Side-chain swaps in an antibody against a bacterial outer membrane efflux protein

The target, a bacterial outer membrane efflux protein or one domain of it: MKWMLPLVIIMFLWPATILAQTNTQSDSLYQINQKVCDRFEGDMVKLAAIMEELRRRKGVTETRVAFGGVDTQIKSADYQVTFAAEALAFQRAQKFSSKSVLKANLLGLQSKILRTKSEVRKALNETE

The starting antibody Fv, with heavy and light variable domains: VH: EVQLVQSGAEVKKPGASVKVSCKASEYTFTDYSMHWVRQAPGQGLEWIGGINLIYDQIVYRRKFQGRVTMTADTSTSTVYMELSSLRSEDTAVYYCARADYSGTFGVWGQGTLVTVSS VL: DVQVTQSPSSLSASVGDRVTITCRSSQSFTFGLLRNRLSWYLHKPGKAPQLLIYEASYRASGVPDRFSGSGSGTDFTLTISSLQPEDFATYYCMQYLLMPVTFGQGTKVEIK

Folding the sequences together gives this model.
């Protein structure tokens, strides 16, 4: 019965050889951003599915849940999933001409997704 | 009582710029994205763009790219939208909207009428 | 860009009627980050839009039970089970799965 999320750290190494440049570099950074966002989307789809199931089990008809023990943790996890999903949508829509800016943004988003995984795990544990 | 209060109506000539403000209250300003939507007379709703305040990420709809600038002032919890090179078809009511917990627009400003006329 | 198309553009109905409005997306929501990132709004002249339904099927706080949403993939439906006089308005669907965020063209509901 355990569909527990494995503790998989999403690691994406940025190629050290990408440097400042041309429209061709900007297009390449865009493609790299899309591929990393695709990986993050895979994680977020799983987290969203878990939250949908938790809401169904608790009879919640809104993403905002009543205050209370388990309900409070479900609310916290819902917040994290929703906010991370929006941050990913903004990231996917960006174009980058700087490798360092792209890397910083992707690392920030990775950290948000890891925190979201932690909040979802807490919500799962408290419903059991 | 989350509130979004917008600046007042504006009348502008073609070629001018307009800057509309949206002051937020009663929530942690930087935890939510802010979006701008307009409605021209007899038309439907049209998304202009949005700003994610945590990562300073901004996306504009392509048709406004180059004419619109969105900024935020965290010390006053205010988002601004500036639209330049105004045309008569830019006459519309401009709304700010905060993405709510679901990521959809649950809280809206009262709207700002911008009229562009010769 | 994801386009959303509403049907019908307008309709007339009597108080008590069941009203159905559809919204079709040019792209399936099963590929997006969160499925069913579609919402429904009510808009009356002189007022800001009001959120009715989010995530395709969840009713916003304070919205009467007569409003319901359904659908997945590319096809979504807003249903008003028993139309009331205050339901005269224009209704919009909105996709917020991918940017740019896009609205349907609107459905004007007129009470006979």
């Amino acid at each position: 019965m355990k569909w527990m999320l494995p503790l998989v750290i999403i690691m994406f190494l940025w190629p050290a050889t990408i440097l400042a440049q041309t429209n061709t570099q900007s297009d390449s950074l865009y493609q790299i951003n899309q591929k990393v966002c695709d990986r993050f989307e895979g994680d977020m789809v799983k987290l969203a599915a878990i939250m949908e199931e938790l809401r169904r089990r608790k009879g919640v008809t809104e993403t905002r849940v009543a205050f209370g023990g388990v309900d409070t943790q479900i609310k916290s996890a819902d917040y994290q999933v929703t906010f991370a999903a929006e941050a990913l949508a903004f990231q996917r829509a960006q174009k980058f001409s700087s490798k360092s800016v792209l890397k910083a943004n992707l690392l920030g988003l990775q950290s948000k997704i890891l925190r979201t995984k932690s909040e979802v795990r807490k919500a799962l544990n408290e419903t059991e | 009582e989350v509130q979004l209060v917008q600046s007042g109506a504006e009348v502008k000539k073609p070629g001018a710029s307009v800057k509309v403000s949206c002051k937020a209250s009663e929530y942690t300003f930087t935890d939510y994205s802010m979006h701008w939507v307009r409605q021209a007379p007899g038309q439907g709703l049209e998304w202009i763009g949005g700003i994610n305040l945590i990562y300073d990420q901004i996306v504009y709809r392509r048709k406004f790219q180059g004419r619109v600038t969105m900024t935020a002032d965290t010390s006053t919890s205010t988002v601004y939208m500036e639209l330049s090179s105004l045309r008569s078809e830019d006459t519309a009511v401009y709304y700010c909207a905060r993405a709510d917990y679901s990521g959809t627009f649950g809280v809206w400003g009262q709207g700002t009428l911008v009229t562009v006329s010769s | 860009d994801v386009q959303v198309t509403q049907s019908p553009s307008s309709l007339s109905a009597s108080v008590g009627d069941r009203v159905t409005i559809t919204c079709r997306s040019s792209q399936s929501f099963t590929f997006g980050l969160l499925r069913n990132r579609l919402s429904w709004y009510l808009h009356k002249p002189g007022k800001a839009p009001q959120l009715l339904i989010y995530e395709a099927s969840y009713r916003a706080s304070g919205v009467p039970d007569r409003f319901s949403g359904s659908g997945s993939g590319t096809d979504f439906t807003l249903t008003i089970s028993s139309l009331q006089p205050e339901d005269f308005a224009t209704y919009y669907c909105m996709q917020y799965l991918l940017m740019p965020v896009t609205f349907g063209q609107g459905t004007k509901v007129e009470i006979k």

The site is mostly helical. In the starting complex, target Glu86 takes hydrogen bonds from the heavy chain, while target Phe90 lies against side chains from both antibody chains. Two light-chain leucines cover a nearby patch around target Met44 and Ala85.

All structures and binding effects here are predicted by computation, not measured in a laboratory. Numbering runs sequentially along each chain. Antibody residues are marked heavy or light, and each round is compared with the working design, the best variant so far.

Problem: What happens with lysine in place of heavy Ser33 and tryptophan in place of heavy Ile51?

Solution: The pair is expected to hurt badly, so the starting design stays. Heavy Ser33 hydrogen-bonds to target Glu86 and rests against target Phe90, which heavy Ile51 only grazes. The variant cannot be placed reliably on the target. The added bulk may crowd this area, but neither swap can be singled out.

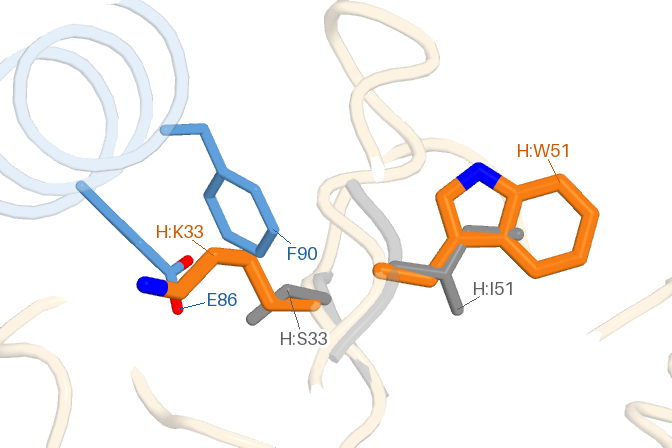
Lysine in place of heavy Ser33 and tryptophan in place of heavy Ile51, with old side chains gray, new ones orange, and target Glu86 and Phe90 blue. In every panel, a dashed line is a polar contact in that particular model; the text follows the consensus of the predictions, so the two can differ.

Problem: How does the design fare with phenylalanine in place of heavy Gln57 and leucine in place of light Gly32?

Solution: It ranks far worse, and both swaps are dropped. Heavy Gln57 lies against target Phe90 and Gln94 and hydrogen-bonds to target Gln91, while light Gly32 skims target Glu41 and Val45. No dependable binding geometry emerges. Phenylalanine cannot make that hydrogen bond, and leucine may not fit where glycine does.

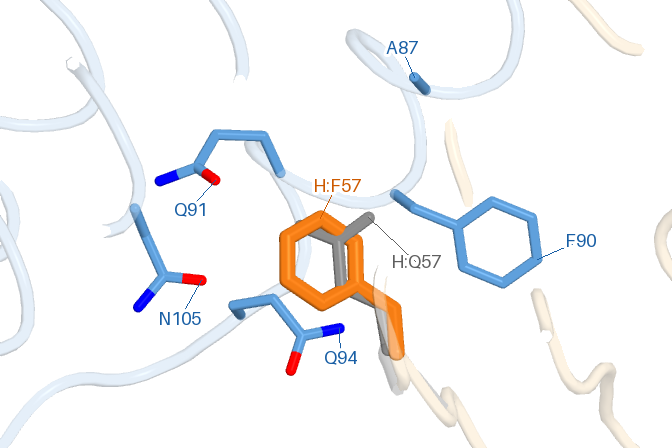
Phenylalanine in place of heavy Gln57, near target Phe90, Gln91 and Gln94.

Problem: What follows from leucine in place of heavy Ile51 and histidine in place of light Tyr54?

Solution: The round is predicted to be neutral, leaving the working design unchanged. Heavy position 51 grazes target Phe90 either way, and light His54 keeps only a faint touch on target Thr63. Elsewhere, light Glu55 gains a salt bridge to target Arg64 and light Met99 meets target Ala89, without net benefit. Both swapped positions seem peripheral.

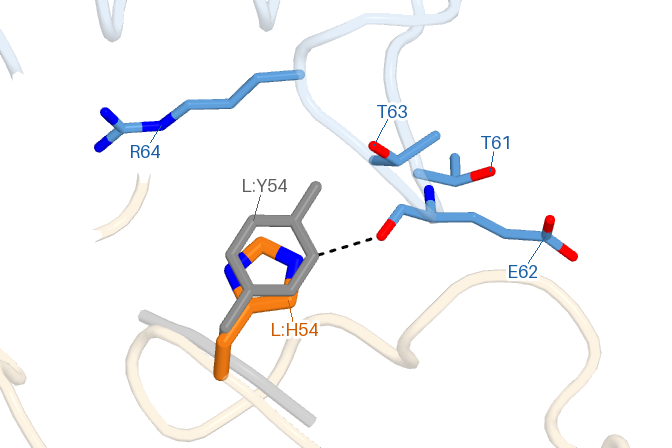
Histidine in place of light Tyr54, beside target Glu62, Thr63 and Arg64.

Problem: What is the effect of arginine in place of heavy Ser33 and phenylalanine in place of heavy Tyr55?

Solution: Predicted affinity increases, and both swaps enter the working design. Heavy Arg33, in CDR-H1, replaces serine's hydrogen bond to target Glu86 with a salt bridge and reaches target Phe83. Heavy Phe55, in CDR-H2, keeps target Ala87 and trades target Gly108 for Phe83 and Lys112. Heavy Tyr101 loses its packing against target Arg64, as does light Leu33 against target Glu41. The charge pair plausibly helps, though the swaps are not tested separately.

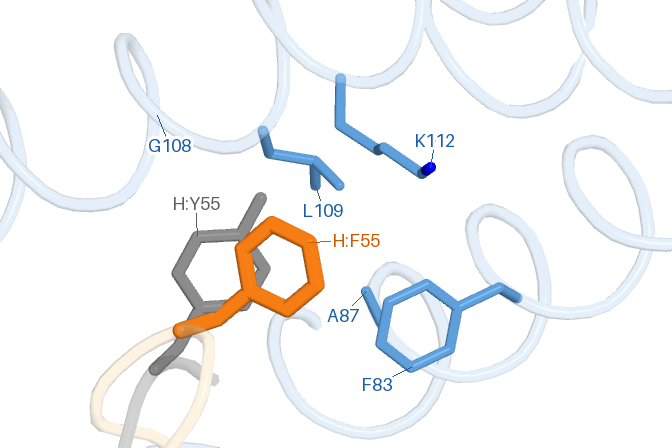
Phenylalanine in place of heavy Tyr55, among target Phe83, Ala87, Gly108 and Lys112.

Problem: Where does a variant rank with phenylalanine in place of heavy Val59 and glycine in place of light Thr30?

Solution: It ranks far worse and is set aside. Heavy Val59 nestles against target Phe90, Ala93 and Gln94, whereas light Thr30 has no lasting target contact. The new complex is too uncertain to interpret. A ring may overfill valine's space, or glycine may loosen CDR-L1.

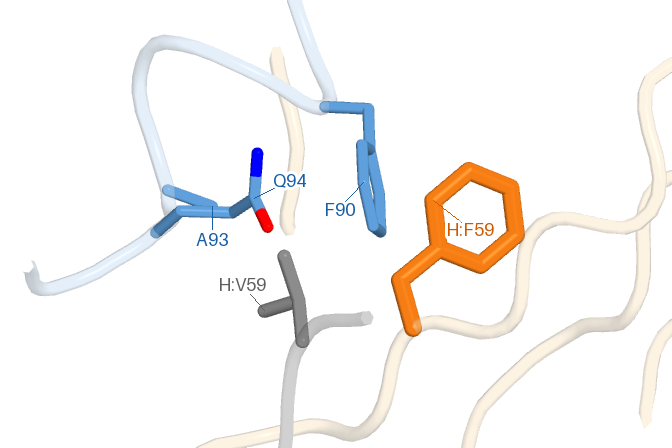
Phenylalanine in place of heavy Val59, by target Phe90, Ala93 and Gln94.

Problem: What happens with tryptophan in place of heavy Arg33 and isoleucine in place of light Met99?

Solution: This combination is computed to be highly unfavorable and is not kept. Heavy Arg33 pairs with target Glu86, and light Met99 covers target Ala89, Phe90 and Ala93. The variant has no trustworthy placement. Tryptophan cannot supply the salt bridge, and branched isoleucine may fit less easily than flexible methionine.

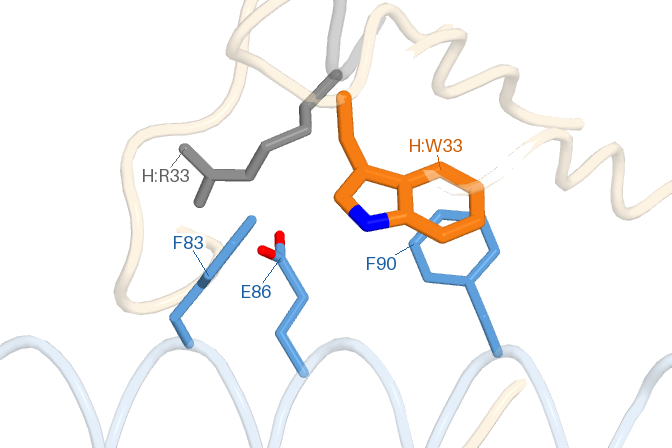
Tryptophan in place of heavy Arg33, with target Phe83, Glu86 and Phe90.

Problem: How does the design respond to proline in place of heavy Ser102 and phenylalanine in place of light Met99?

Solution: The pair is predicted to be beneficial, and both are carried forward. In CDR-H3, serine only brushes target Thr82, but heavy Pro102 sits against target Thr82 and Glu86. Light Phe99, in CDR-L3, covers target Ala89, Phe90 and Ala93 as methionine does. Heavy Tyr101 adds packing against target Arg64 and Thr82, and light Leu33 against target Val45, while heavy His35 leaves target Phe90. Proline may steady its loop and the aromatic ring may fill space better, but their shares are unknown.

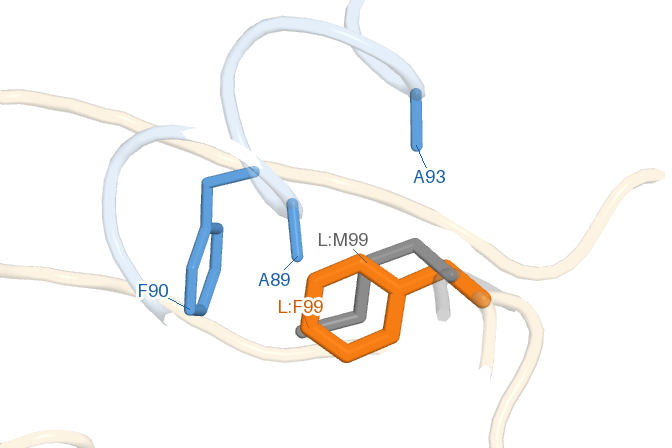
Phenylalanine in place of light Met99, next to target Ala89, Phe90 and Ala93.

Problem: What comes of lysine in place of heavy Pro102 and tyrosine in place of light Phe99?

Solution: Predicted affinity decreases sharply, so the working design stands. Heavy Lys102 gives up target Thr82 and Glu86 for a salt bridge to target Glu62, which also ends up near the like-charged light Glu55. Light Tyr99 keeps the ring's contacts and adds a hydrogen bond to target Glu86. The new polar bonds may not repay the lost packing, the repulsion and the cost of burying a hydroxyl.

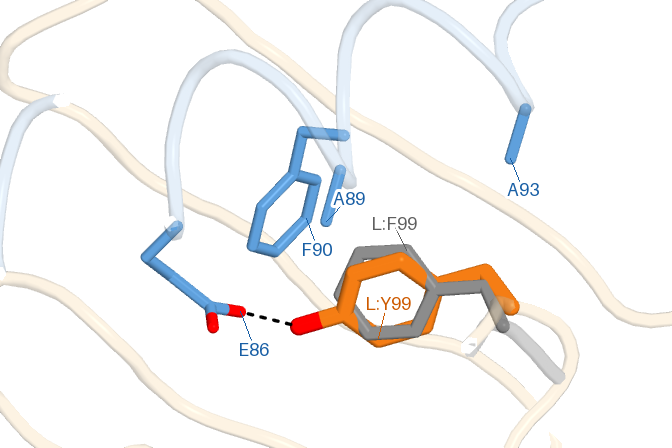
Tyrosine in place of light Phe99, near target Glu86, Ala89, Phe90 and Ala93.

Problem: What is expected from tyrosine in place of heavy Phe55 and phenylalanine in place of heavy Gln57?

Solution: These swaps are expected to hurt greatly, and neither stays. In the working design, heavy Phe55 contacts target Ala87, Gly108 and Lys112, and heavy Gln57 hydrogen-bonds to the backbone of target Ala87. No convincing complex is found for the variant. Since the starting design accommodates heavy Tyr55, suspicion falls more on losing the glutamine.

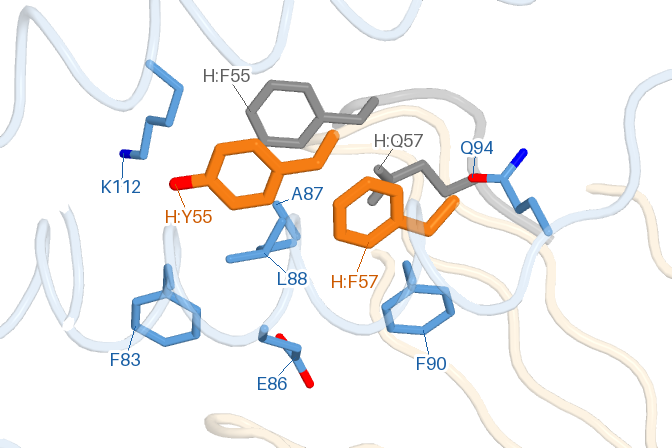
Tyrosine in place of heavy Phe55 and phenylalanine in place of heavy Gln57, with target Ala87, Phe90, Gln94 and Lys112.

Problem: What happens with arginine in place of both heavy Tyr101 and light Phe99?

Solution: The result is predicted to be strongly deleterious and is discarded. Heavy Tyr101 hydrogen-bonds to target Arg64 and lies against it and target Thr82 and Phe83, while light Phe99 covers a nonpolar patch. The variant's position is unresolved, but one arginine would probably face a like charge and the other a surface unable to satisfy it.

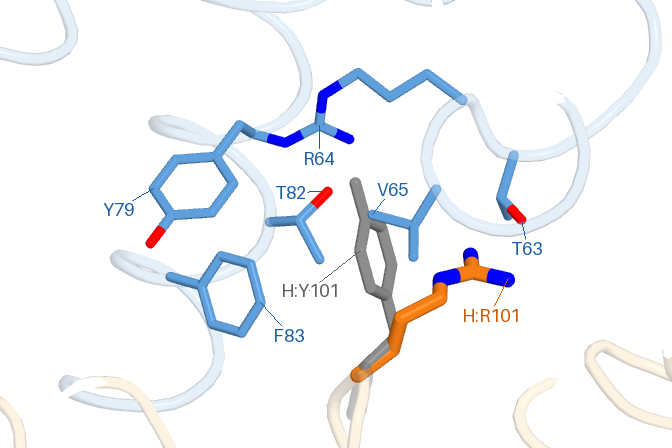
Arginine in place of heavy Tyr101, among target Arg64, Tyr79, Thr82 and Phe83.

Problem: How does the design fare with aspartate in place of heavy Phe55 and methionine in place of light Phe99?

Solution: It ranks worse, so both phenylalanines remain. Heavy Asp55 forms a salt bridge to target Lys112 but loses target Ala87 and Gly108. Light Met99 touches the same residues as the ring it replaces. Elsewhere, heavy Gln65 reaches target Lys95, light Leu33 leaves target Val45, and light Arg35 loses its salt bridge to target Glu52. The losses apparently outweigh the new charge pair.

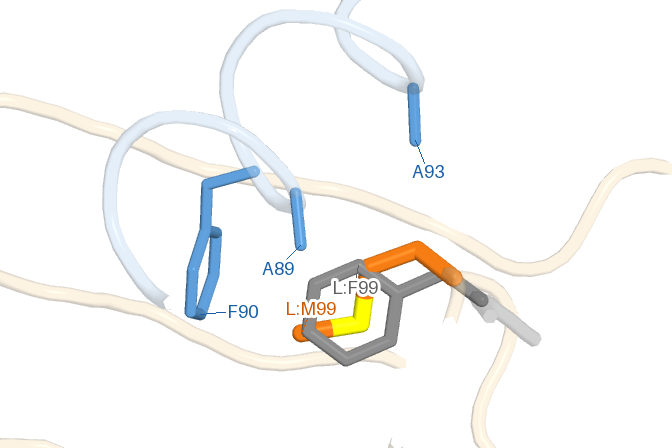
Methionine in place of light Phe99, beside target Ala89, Phe90 and Ala93.

Problem: What is the effect of methionine in place of light Tyr54 and lysine in place of light Glu55?

Solution: Predicted affinity is about the same, and the swaps are not adopted. Both original residues rest on target Thr63. Light Met54 makes no persistent contact, while light Lys55 forms a salt bridge to target Glu62. This loop may be exposed enough to water that exchanging contacts matters little.

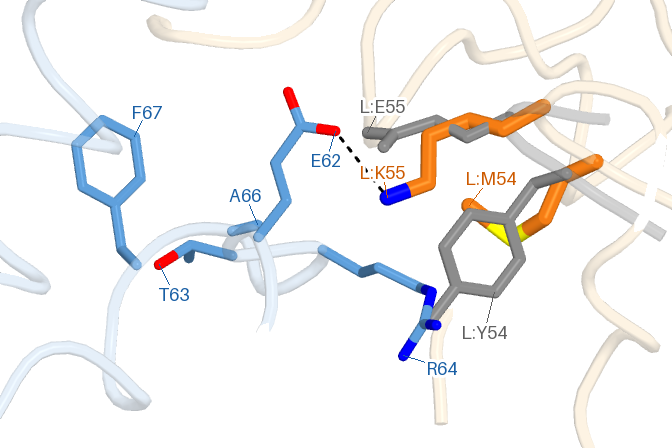
Methionine in place of light Tyr54 and lysine in place of light Glu55, by target Glu62, Thr63 and Arg64.

Problem: What follows from tryptophan in place of heavy Val59 and arginine in place of light Tyr96?

Solution: The round is computed to be very unfavorable, and the working design holds. Heavy Val59 sits against target Phe90, Ala93 and Gln94, and light Tyr96 both touches and hydrogen-bonds to target Glu86. The variant yields no reliable structure of the complex. A large ring may again crowd heavy position 59, and arginine, despite its complementary charge, may not reproduce tyrosine's fit.

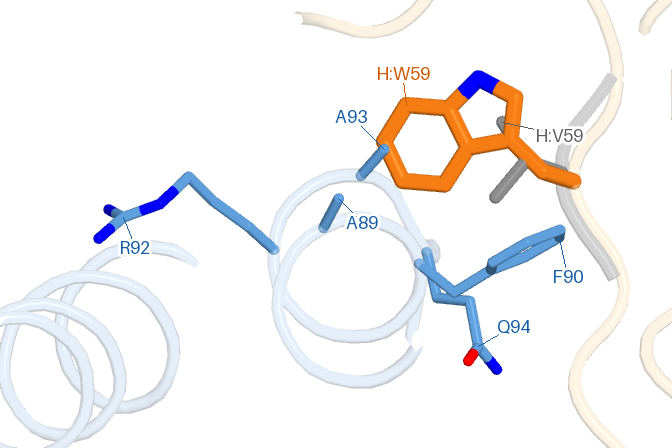
Tryptophan in place of heavy Val59, near target Phe90, Ala93 and Gln94.

Problem: Where does a variant rank with tyrosine in place of heavy Gln57 and arginine in place of light Tyr54?

Solution: It ranks far worse and is dropped. Heavy Gln57 bonds to the backbone of target Ala87, and light Tyr54 leans on target Thr63. Their replacements cannot be located with confidence. Light position 54 tolerates other swaps, whereas every variant with a ring at heavy position 57 fares badly, so that ring is the likelier cause.

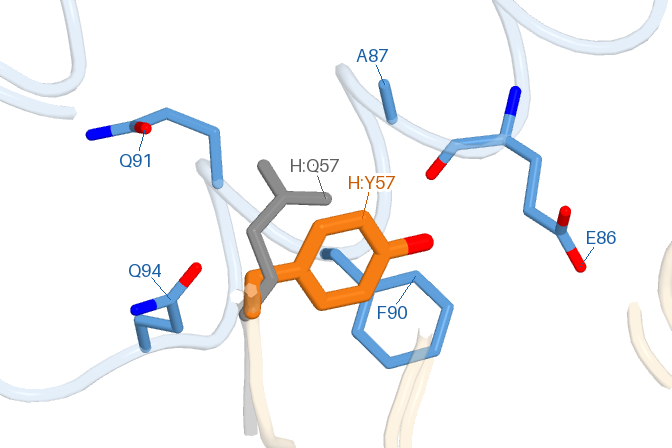
Tyrosine in place of heavy Gln57, with target Ala87, Phe90, Gln91 and Gln94.

Problem: What happens with glutamine in place of heavy Ile58 and tryptophan in place of light Leu33?

Solution: Predicted affinity decreases steeply, and neither swap is kept. Heavy Ile58 hardly meets the target, while heavy Gln58 makes a backbone hydrogen bond to target Gln94. Light Trp33 retains leucine's contacts with target Met44, Val45 and Ala85 and adds target Glu41 and Ala48. Heavy Gln57 loses its packing against target Ala87 but bonds to target Gln91. The contacts do not explain so large a drop.

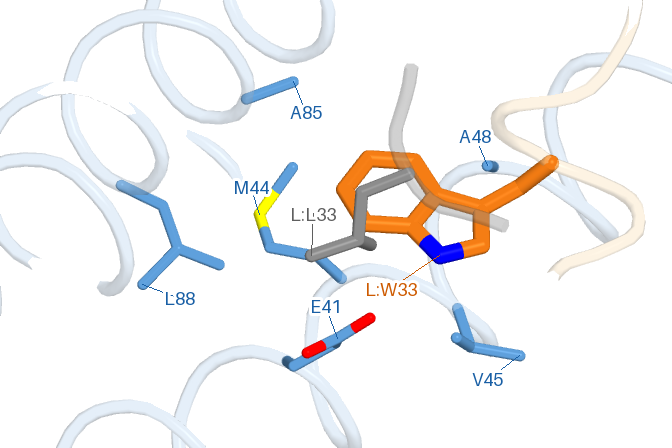
Tryptophan in place of light Leu33, among target Glu41, Met44, Val45, Ala48 and Ala85.

The best design overall carries heavy Arg33, heavy Phe55, heavy Pro102 and light Phe99. It ranks far better than the start, and its interface is predicted with moderate confidence.

Its sequence: VH: EVQLVQSGAEVKKPGASVKVSCKASEYTFTDYRMHWVRQAPGQGLEWIGGINLIFDQIVYRRKFQGRVTMTADTSTSTVYMELSSLRSEDTAVYYCARADYPGTFGVWGQGTLVTVSS VL: DVQVTQSPSSLSASVGDRVTITCRSSQSFTFGLLRNRLSWYLHKPGKAPQLLIYEASYRASGVPDRFSGSGSGTDFTLTISSLQPEDFATYYCMQYLLFPVTFGQGTKVEIK

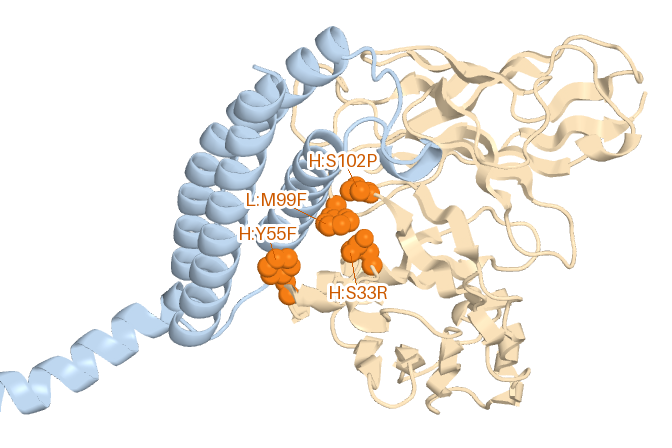
The whole final complex, with the target pale blue, the antibody pale orange and side chains that differ from the start as orange spheres.

The predictions favor a binder built around target Glu86 and Phe90. The glutamate takes a salt bridge from heavy Arg33 and a hydrogen bond from light Tyr96, with compact heavy Pro102 alongside. The target's ring is surrounded by small heavy Val59, polar heavy Asn52 and Gln57, and nonpolar, aromatic light Phe99. Heavy Phe55, heavy Tyr101 and light Leu33 extend the packing outward, while light positions 54 and 55 appear more tolerant.

Because the swaps come in pairs, warnings about single positions are inferences. The predictions disfavor large rings at heavy positions 57 and 59, tryptophan at position 33 of either chain, a hydroxyl or charge at light position 99, and charges in place of the packing residues at heavy positions 55, 101 and 102. They favor preserving the central fit over adding salt bridges at its edge.